# A lab notebook on a nanobody against a hemerythrin-like protein from *Legionella*

A lone lysine sits on a loop near the middle of this site, with oily helix surface on one side and acidic residues not far away. The target is a hemerythrin-like domain-containing protein from *Legionella*, and the binder is a nanobody, a single antibody domain that reaches its target mainly through three loops, CDR1, CDR2 and CDR3.

Target sequence: MNAIDFLIKEHNHVRETLAQISNPSHPNESREKLFNSLCHELIRHEAMEHAIWYPCFKNNSQLDPAVRHLLSEEKHAENAIEQLKNIHQPHEWEKKFFQLKEEIEKHAQEEEQQFFPAVKKLLSNNELEQIGLDMFHFKQDYEGSLN

Starting nanobody sequence: QVQLVESGGGLVQAGGSLRLSCAVSGRLGYITELGWFRQAPGKEREFVATIRKILGNTLYADSVKGRFTISRDTAKNMVFLQMNSLKIEDTALYYCAVEVLSDYDYPFTVESADYWGQGTQVTVSS

Computed backbone of the complex, before any changes:
């Protein structure tokens, strides 16, 4: 699986989890477990991007502004996640969660609609497959370290 | 684990050429950048040239720019340094190095290198 398909697959799984958390039919206990799963997924996804994906574009002046913008959005989302962990009032939590959901979706769309097409113009399919293999191994190593 | 083995060093007259090779083996995933560094007698180890694993962007120290060319053979896991117009001041122990799992903002330096070879001696005579 090439790196872009790998990232899109992870984005779609996050979208599914976000939709499940947003479903008013879910009991609060199920929602808490889903949120914890979302946090794990997002932290792993961003760790992989910081270690494998974005460093691929180091010293590339054409992609640098987009990479810095995307990294800035990830820092904002990380802060929002930490704030949510400390919100115990249900209405405040739901308001902040909706803001996070919108930010995550906007971030994913910017990557998929703007960044990934730009990367495809610069990298061959073989290069994307090599990066995808590194992502797969990172995911295995990351999950093993959390046993 | 990544292992690096340099070869191709030797004695050469000033103005001559020499080609260094570095065989890279072991777990090659996560390598982001490969490079050559050198240490002259009585001096600290210094950057010479680096090459990105992806896109192949290169950087050179000012002292070697235009004379040295870094390249790689991805299929053979080899990194090369073609050294032309050699000068006496190029005399040094030359090291191959790699960087693994780097941050986007961190340059590849002596301090950031994760794995080093044993070095190959280049001696330039007048």
């Amino acid at each position: 699986m090439n790196a872009i398909d790998f990232l899109i697959k992870e984005h779609n799984h996050v979208r599914e989890t976000l939709a499940q958390i947003s479903n008013p039919s879910h009991p609060n206990e199920s929602r808490e477990k889903l949120f914890n799963s979302l946090c794990h997924e997002l932290i792993r996804h961003e760790a992989m991007e910081h270690a494998i994906w974005y460093p691929c574009f180091k010293n590339n002046s054409q992609l640098d502004p987009a990479v810095r913008h995307l990294l800035s959005e990830e820092k904002h989302a990380e802060n929002a996640i930490e704030q949510l962990k400390n919100i115990h009032q249900p209405h405040e939590w739901e308001k902040k969660f909706f803001q996070l959901k919108e930010e995550i979706e906007k971030h994913a769309q910017e990557e998929e609609q703007q960044f990934f097409p730009a990367v495809k113009k610069l990298l061959s399919n073989n290069e994307l497959e090599q990066i995808g293999l590194d992502m797969f191994h990172f995911k295995q190593d990351y999950e093993g370290s959390l046993n | 684990q990544v292992q690096l083995v340099e070869s191709g060093g030797g004695l050469v007259q000033a103005g001559g050429s020499l080609r260094l090779s570095c065989a890279v083996s072991g777990r090659l995933g996560y390598i982001t950048e490969l490079g050559w560094f050198r240490q002259a007698p009585g001096k600290e180890r210094e950057f010479v040239a680096t090459i990105r694993k992806i896109l192949g962007n290169t950087l050179y120290a000012d002292s070697v720019k235009g004379r040295f060319t870094i390249s790689r053979d991805t299929a053979k896991n080899m990194v090369f340094l073609q050294m032309n117009s050699l000068k006496i001041e190029d005399t040094a122990l030359y090291y191959c190095a790699v960087e693994v799992l780097s941050d986007y903002d961190y340059p590849f330096t002596v301090e950031s290198a994760d794995y080093w070879g044993q070095g190959t001696q280049v001696t330039v005579s007048s």

Residues are numbered sequentially along each chain as shown. The lysine is target K58. Beside it lie the loop residues N59 and N60 and the helix residues A51 to F57. A second helix offers D64, V67, R68 and L71, a third region offers L122, L123, E127 and I131, and the far edge carries D134, H137, F138 and D141.

In the starting model, CDR1 covers the far edge through Y30, CDR2 crosses the middle, and CDR3 reaches K58 and the second helix. Every effect below rests on how a structure prediction model rates the interface; structures and outcomes alike are computed, and nothing here has been measured. Each mutant is compared with the running best, which at first is the starting design.

## Mutant 1: E33->R

Binder E33, in CDR1, only grazes target K58 and N59. The edit swaps its negative charge for a positive one. It is predicted to be severely damaging, and the starting design remains the running best. The model does not place R33 with any confidence. The likely reason is charge: an arginine here brings a second positive group close to K58.

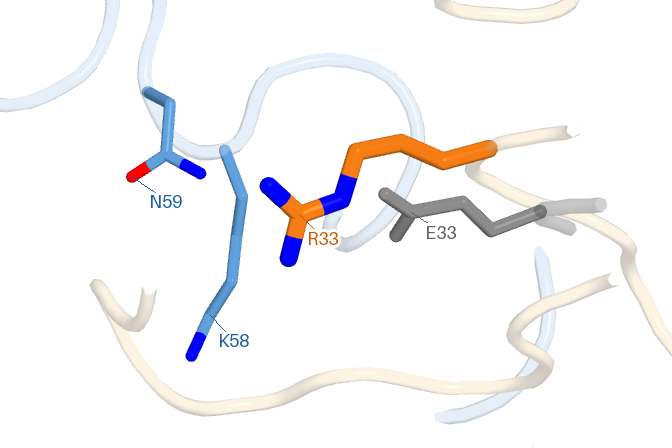
Close-up of E33->R near target K58 and N59, with the old side chain in gray, the new one in orange and the target's residues in blue. Each close-up shows one of several predicted models, with close polar atoms joined by dashes; the description keeps to bonds found in a majority of the models.

## Mutant 2: D105->S

D105, in CDR3, forms a salt bridge with target R68. Serine is smaller and carries no charge. Predicted affinity falls sharply, so the edit is dropped. S105 has no reliable position in the model, and the salt bridge is gone. Serine probably cannot replace the attraction between a carboxylate and R68.

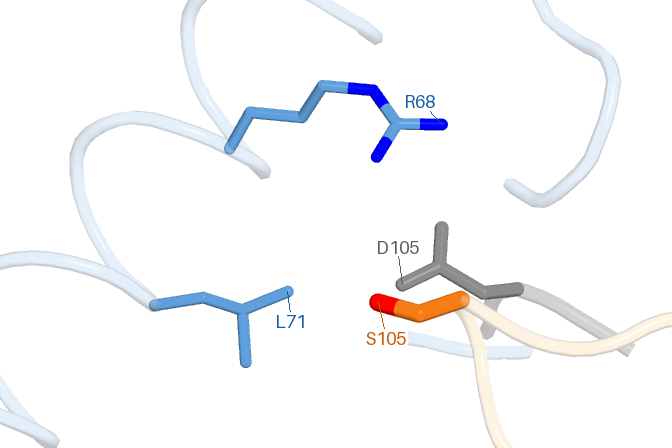
Close-up of D105->S, with target R68 and L71 drawn.

## Mutant 3: G29->R

G29 sits in CDR1, next to Y30, and makes only slight contact with target D134. The edit gives this bare position a long, positively charged side chain. The mutant is predicted to bind better than the starting design and becomes the running best. R29 now lies against H137 and forms a salt bridge with D141. A positive charge plausibly suits this edge of the target, where D134 and D141 are both acidic.

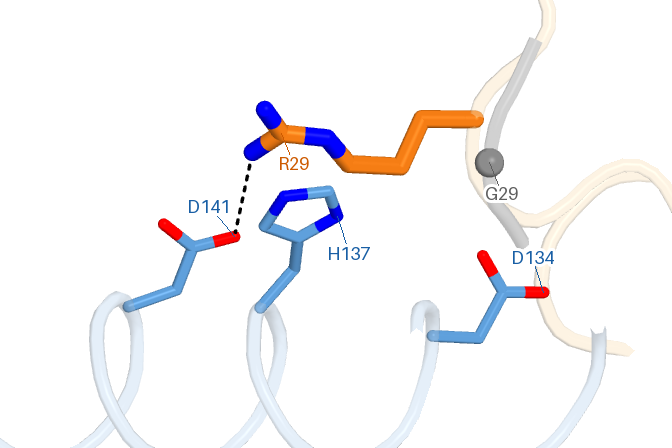
Close-up of G29->R, with target D134, H137 and D141 drawn.

## Mutant 4: Y104->P

Y104, in CDR3, has one of the widest footprints in the interface. Its ring rests among target Y54, F57, K58, V67, R68 and L71, and its hydroxyl hydrogen-bonds to D64. Proline is much smaller and has no polar group. On the G29->R background, this edit is predicted to be highly damaging, and the running best stands. P104 is not confidently placed. Proline offers neither the reach nor the hydrogen bond of tyrosine, which probably accounts for much of the loss.

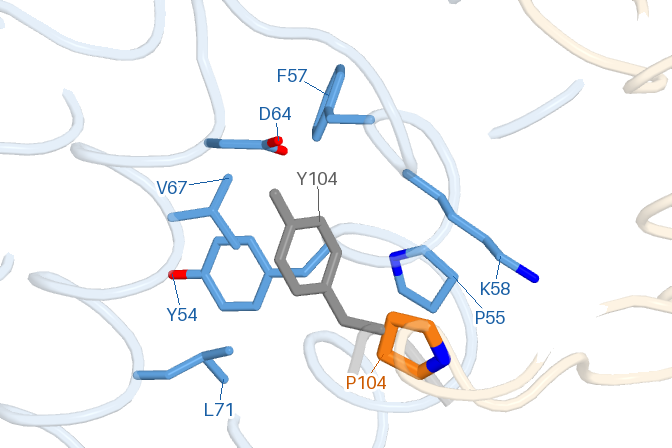
Close-up of Y104->P, with target Y54, P55, F57, K58, D64, V67 and L71 drawn.

## Mutant 5: S102->G

S102, in CDR3, brushes target H50, A51, P55 and K58 without a firm contact to any of them. Glycine removes its small polar side chain. This edit is predicted to be advantageous, and it joins G29->R in the running best. G102 itself makes only light contact with P55. Elsewhere, K53 in CDR2 now forms a salt bridge with target D134, and I54 reaches E127. The direct contacts do not explain the gain; the extra freedom of glycine may let the loops settle better, but that is a guess.

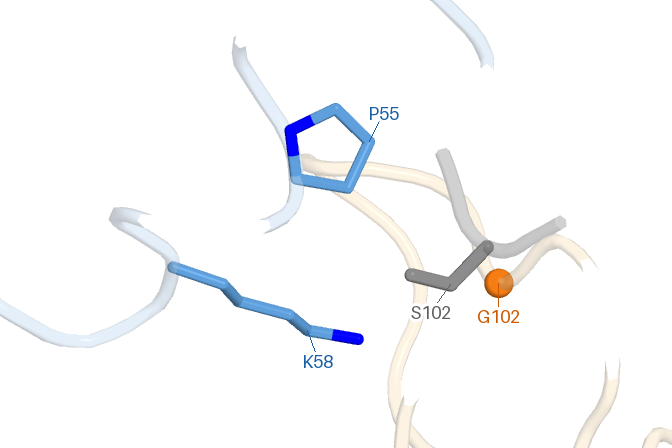
Close-up of S102->G, with target P55 and K58 drawn.

## Mutant 6: E33->D

The notebook returns to E33, which still touches K58 only lightly. Aspartate keeps the negative charge on a shorter side chain. The mutant is predicted to bind worse, and the running best does not change. D33 has no steady contact with the target. Y104 gains contact with P55, while the salt bridge between K53 and D134 disappears. Aspartate is probably too short to stay near K58.

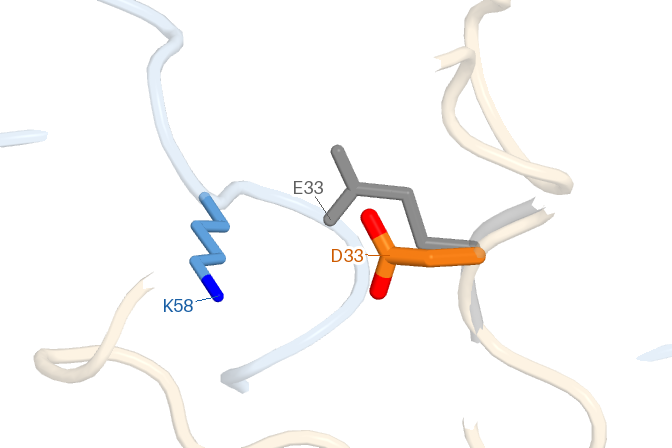
Close-up of E33->D, with target K58 drawn.

## Mutant 7: L55->V

L55, in CDR2, rests against target L122 and L123, and its backbone hydrogen-bonds to E127. Valine is also nonpolar but one carbon smaller. Predicted affinity falls by a large margin, and leucine stays. V55 touches C56 and L123 but no longer L122, and the backbone hydrogen bond to E127 is absent. Neighboring I54 loses C56 and L123, and K53 loses D134. E33 and E99 both gain salt bridges with K58, yet these do not rescue the prediction. The shorter side chain likely fills this greasy patch less well.

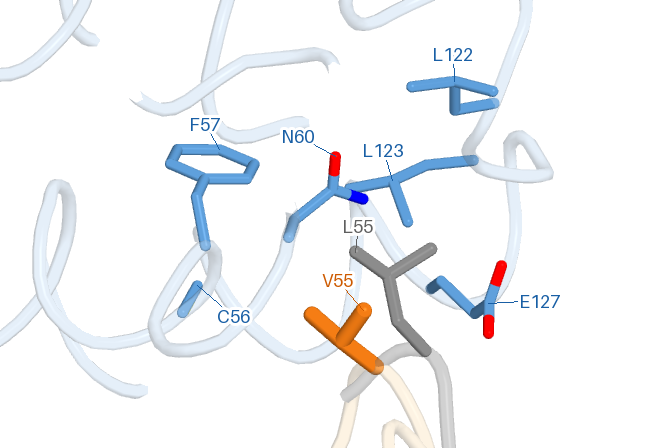
Close-up of L55->V, with target C56, F57, N60, L122, L123 and E127 drawn.

## Mutant 8: Y104->P

The edit from mutant 4 is tried again, now on a background that also carries S102->G. Here Y104 touches target Y54, F57, K58 and V67 and still hydrogen-bonds to D64. The change is again predicted to be highly damaging, and the running best is kept. As before, P104 has no trustworthy placement. The glycine at 102 does not alter the verdict, which fits the idea that the loss comes from giving up tyrosine's size and polar tip.

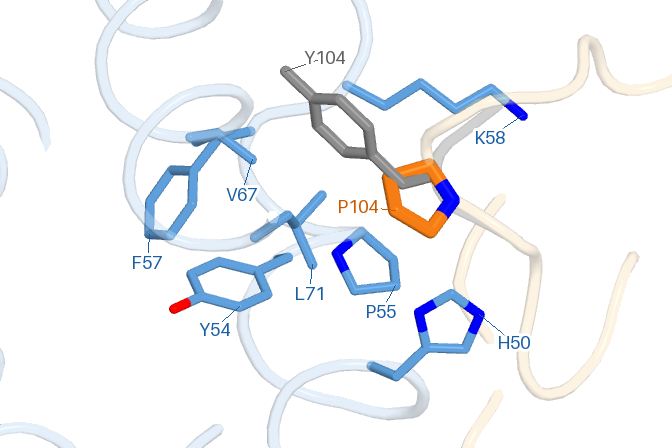
Close-up of Y104->P on the newer background, with target H50, Y54, P55, F57, K58, V67 and L71 drawn.

## Mutant 9: D105->L

D105 still pairs with target R68. Leucine removes the charge, as serine did, but adds oily bulk. The mutant is predicted to bind far worse, so aspartate is retained. L105 does find a nonpolar partner in L71. At the far edge, however, Y30 loses its contacts with D134 and H137, including a hydrogen bond to the backbone of H137. Both replacements tried at 105 lack the negative charge facing R68, and that shared loss is the simplest explanation.

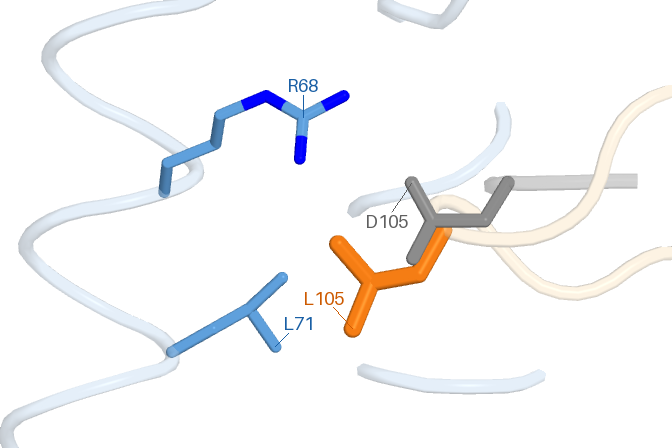
Close-up of D105->L, with target R68 and L71 drawn.

## Mutant 10: I54->L

I54, in CDR2, sits among target C56, L123, E127 and I131. Leucine has the same number of carbons but branches at a different point. Despite the close similarity, the edit is predicted to be strongly damaging and is not kept. L54 holds on to C56 and I131 but loses L123 and E127. Next to it, L55 loses L122 and its backbone hydrogen bond to E127. A new salt bridge between E33 and K58 does not compensate. The site seems to respond to side-chain shape here, not just to oiliness.

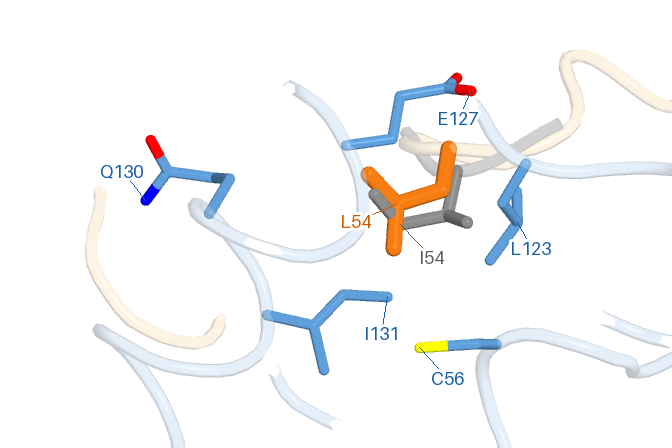
Close-up of I54->L, with target C56, L123, E127, Q130 and I131 drawn.

## Mutant 11: N57->L

The side chain of N57, in CDR2, hydrogen-bonds to the backbone of target N59. Leucine is similar in size but nonpolar. Predicted affinity falls, though less steeply than for the leucine at 54, and the running best holds. L57 lies against N59 without the hydrogen bond, while E99 gains a salt bridge with K58. The lost polar contact is the probable cause.

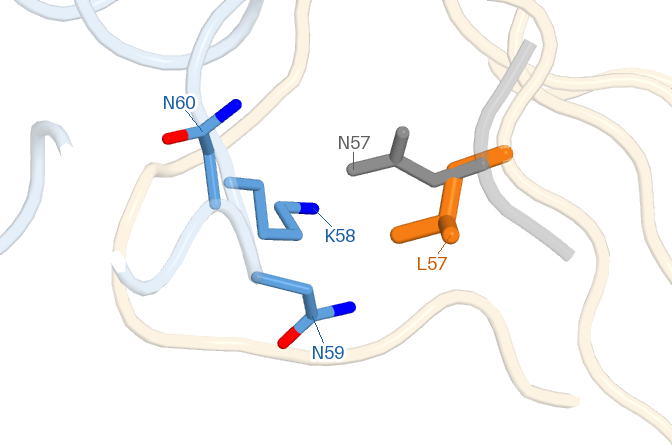
Close-up of N57->L, with target K58, N59 and N60 drawn.

## Mutant 12: L101->E

L101, in CDR3, covers target A51, a small nonpolar residue. Glutamate puts a negative charge there. The edit is predicted to be very damaging, and leucine remains. E101 still touches A51, and both E33 and E99 now form salt bridges with K58; the one listed loss is I54's contact with E127. The contact list alone therefore does not explain so large a drop. A charged group set against a nonpolar surface is a likely contributor.

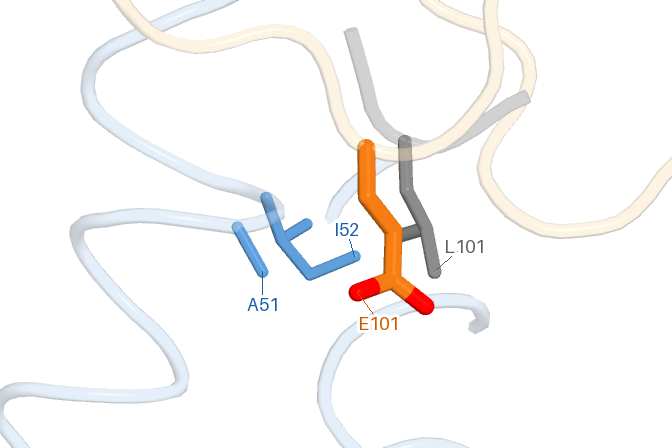
Close-up of L101->E, with target A51 and I52 drawn.

## Mutant 13: R52->T

R52, in CDR2, hydrogen-bonds to the backbone of target P55 and lies along K58, whose charge matches its own. Threonine is shorter and neutral. The edit is predicted to be tolerated, with essentially no change; without a gain, it is not carried forward. T52 still touches K58, E33 gains a salt bridge with K58 and a hydrogen bond to N59, and T32 meets P55. Against that, K53 loses D134, I54 loses E127 and L55 loses L122. Relief from the like charges may offset some of what is lost.

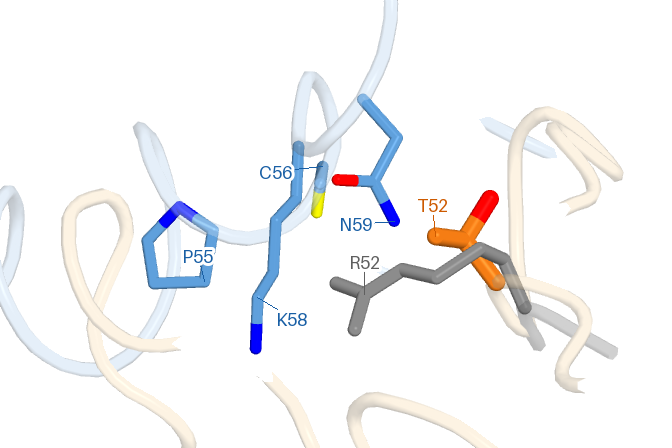
Close-up of R52->T, with target P55, C56, K58 and N59 drawn.

## Mutant 14: Y104->R

Position 104 comes up once more, this time with arginine in place of the tyrosine that covers Y54, F57, K58 and V67 and hydrogen-bonds to D64. Predicted affinity stays about level, so the running best keeps its tyrosine. R104 lies against Y54, P55 and V67 and forms a salt bridge with D64, although it also sits near the like charge of R68. D103 loses its backbone hydrogen bond to K58, and D105 loses its salt bridge with R68. Arginine, unlike proline, is long and can still engage D64, which may be why it is accepted.

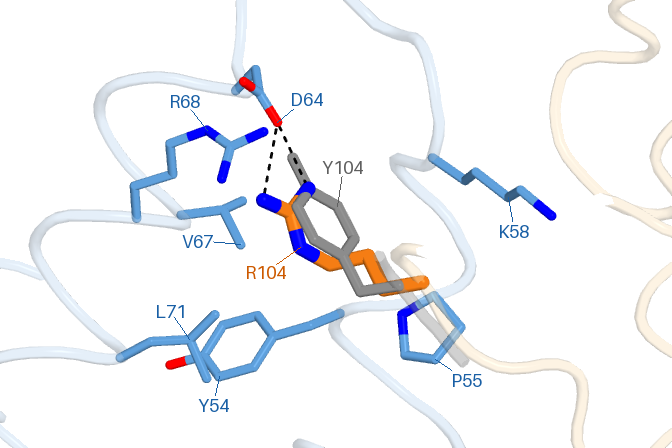
Close-up of Y104->R, with target Y54, P55, K58, D64, V67, R68 and L71 drawn.

## Mutant 15: Y30->Q

Y30 anchors CDR1 at the far edge. It touches target I52, D134, H137 and F138, and its side chain hydrogen-bonds to D141 and to the backbone of H137 and F138. Glutamine is polar but smaller and has no ring. The mutant is predicted to bind much worse, and tyrosine is kept. Q30 makes no steady contact with the target, and in CDR2 both I54 and L55 lose E127. Without an aromatic ring, the side chain probably has too little surface to hold this edge.

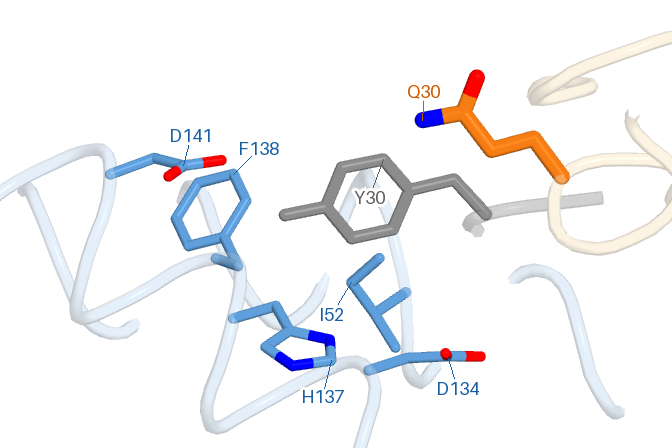
Close-up of Y30->Q, with target I52, D134, H137, F138 and D141 drawn.

## Mutant 16: K53->R

K53, in CDR2, forms a salt bridge with target D134. Arginine has the same charge on a bulkier head group. The edit is predicted to be damaging, to a moderate degree, and is set aside. R53 keeps the salt bridge, so its own contact does not explain the decline. Nearby, I54 loses E127 and L55 loses its backbone hydrogen bond to E127, while gaining F57 and N60. The larger head group may disturb its neighbors.

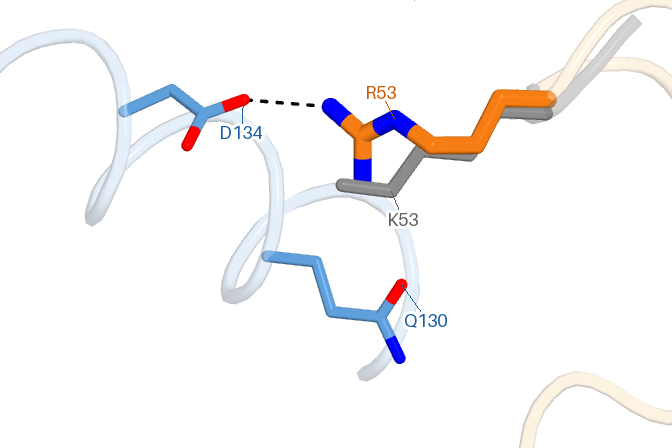
Close-up of K53->R, with target Q130 and D134 drawn.

## The best design overall

The best design is the starting nanobody with two edits, G29->R and S102->G. Each is predicted to help when added, and together they are predicted to bind far better than the start.

Final nanobody sequence: QVQLVESGGGLVQAGGSLRLSCAVSGRLRYITELGWFRQAPGKEREFVATIRKILGNTLYADSVKGRFTISRDTAKNMVFLQMNSLKIEDTALYYCAVEVLGDYDYPFTVESADYWGQGTQVTVSS

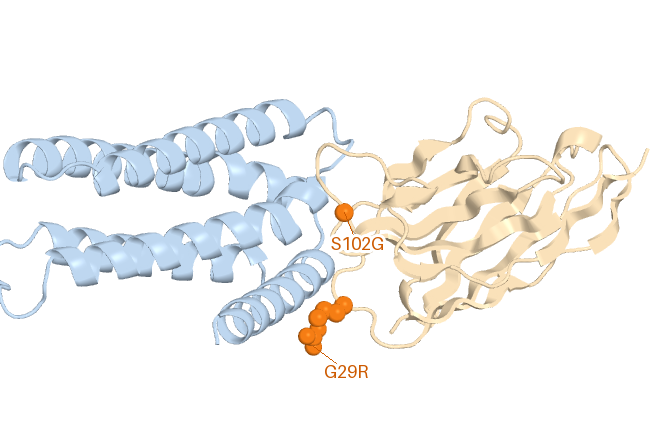
The whole final complex, with the target in pale blue, the binder in pale orange and the side chains that differ from the start as orange spheres.

In this model R29 still lies against H137, but its salt bridge with D141 is no longer listed, so the benefit of arginine should not be pinned on that one bond.

## What this site asks of a binder

At the acidic far edge, the predictions favor a tyrosine at 30, an aromatic ring with a polar tip, and a positively charged arginine at 29. Lysine at 53 also suits D134, and matching its charge with arginine is not enough.

Across the middle, they favor nonpolar side chains of particular shape: isoleucine at 54 and leucine at 55. Even small changes there carry large predicted costs. Leucine at 101 belongs to the same oily surface, and a charge there is best avoided. Asparagine at 57 earns its place through a polar contact with the loop.

Around the second helix, position 104 needs a long side chain that can engage D64; tyrosine and arginine both serve, and proline does not. Position 105 favors a negative charge facing R68, with one doubt: Y104->R loses that salt bridge at no predicted cost.

Near K58, glutamate at 33 is preferred to a shorter or positively charged residue, position 52 accepts either arginine or threonine, and glycine is favored at 102 for reasons the contacts leave open. Extra salt bridges to K58 are a poor guide on their own, since they appear in several mutants predicted to bind much worse. The predictions favor keeping the oily middle and the tyrosine anchor intact, and adding charge only where the target carries the opposite one.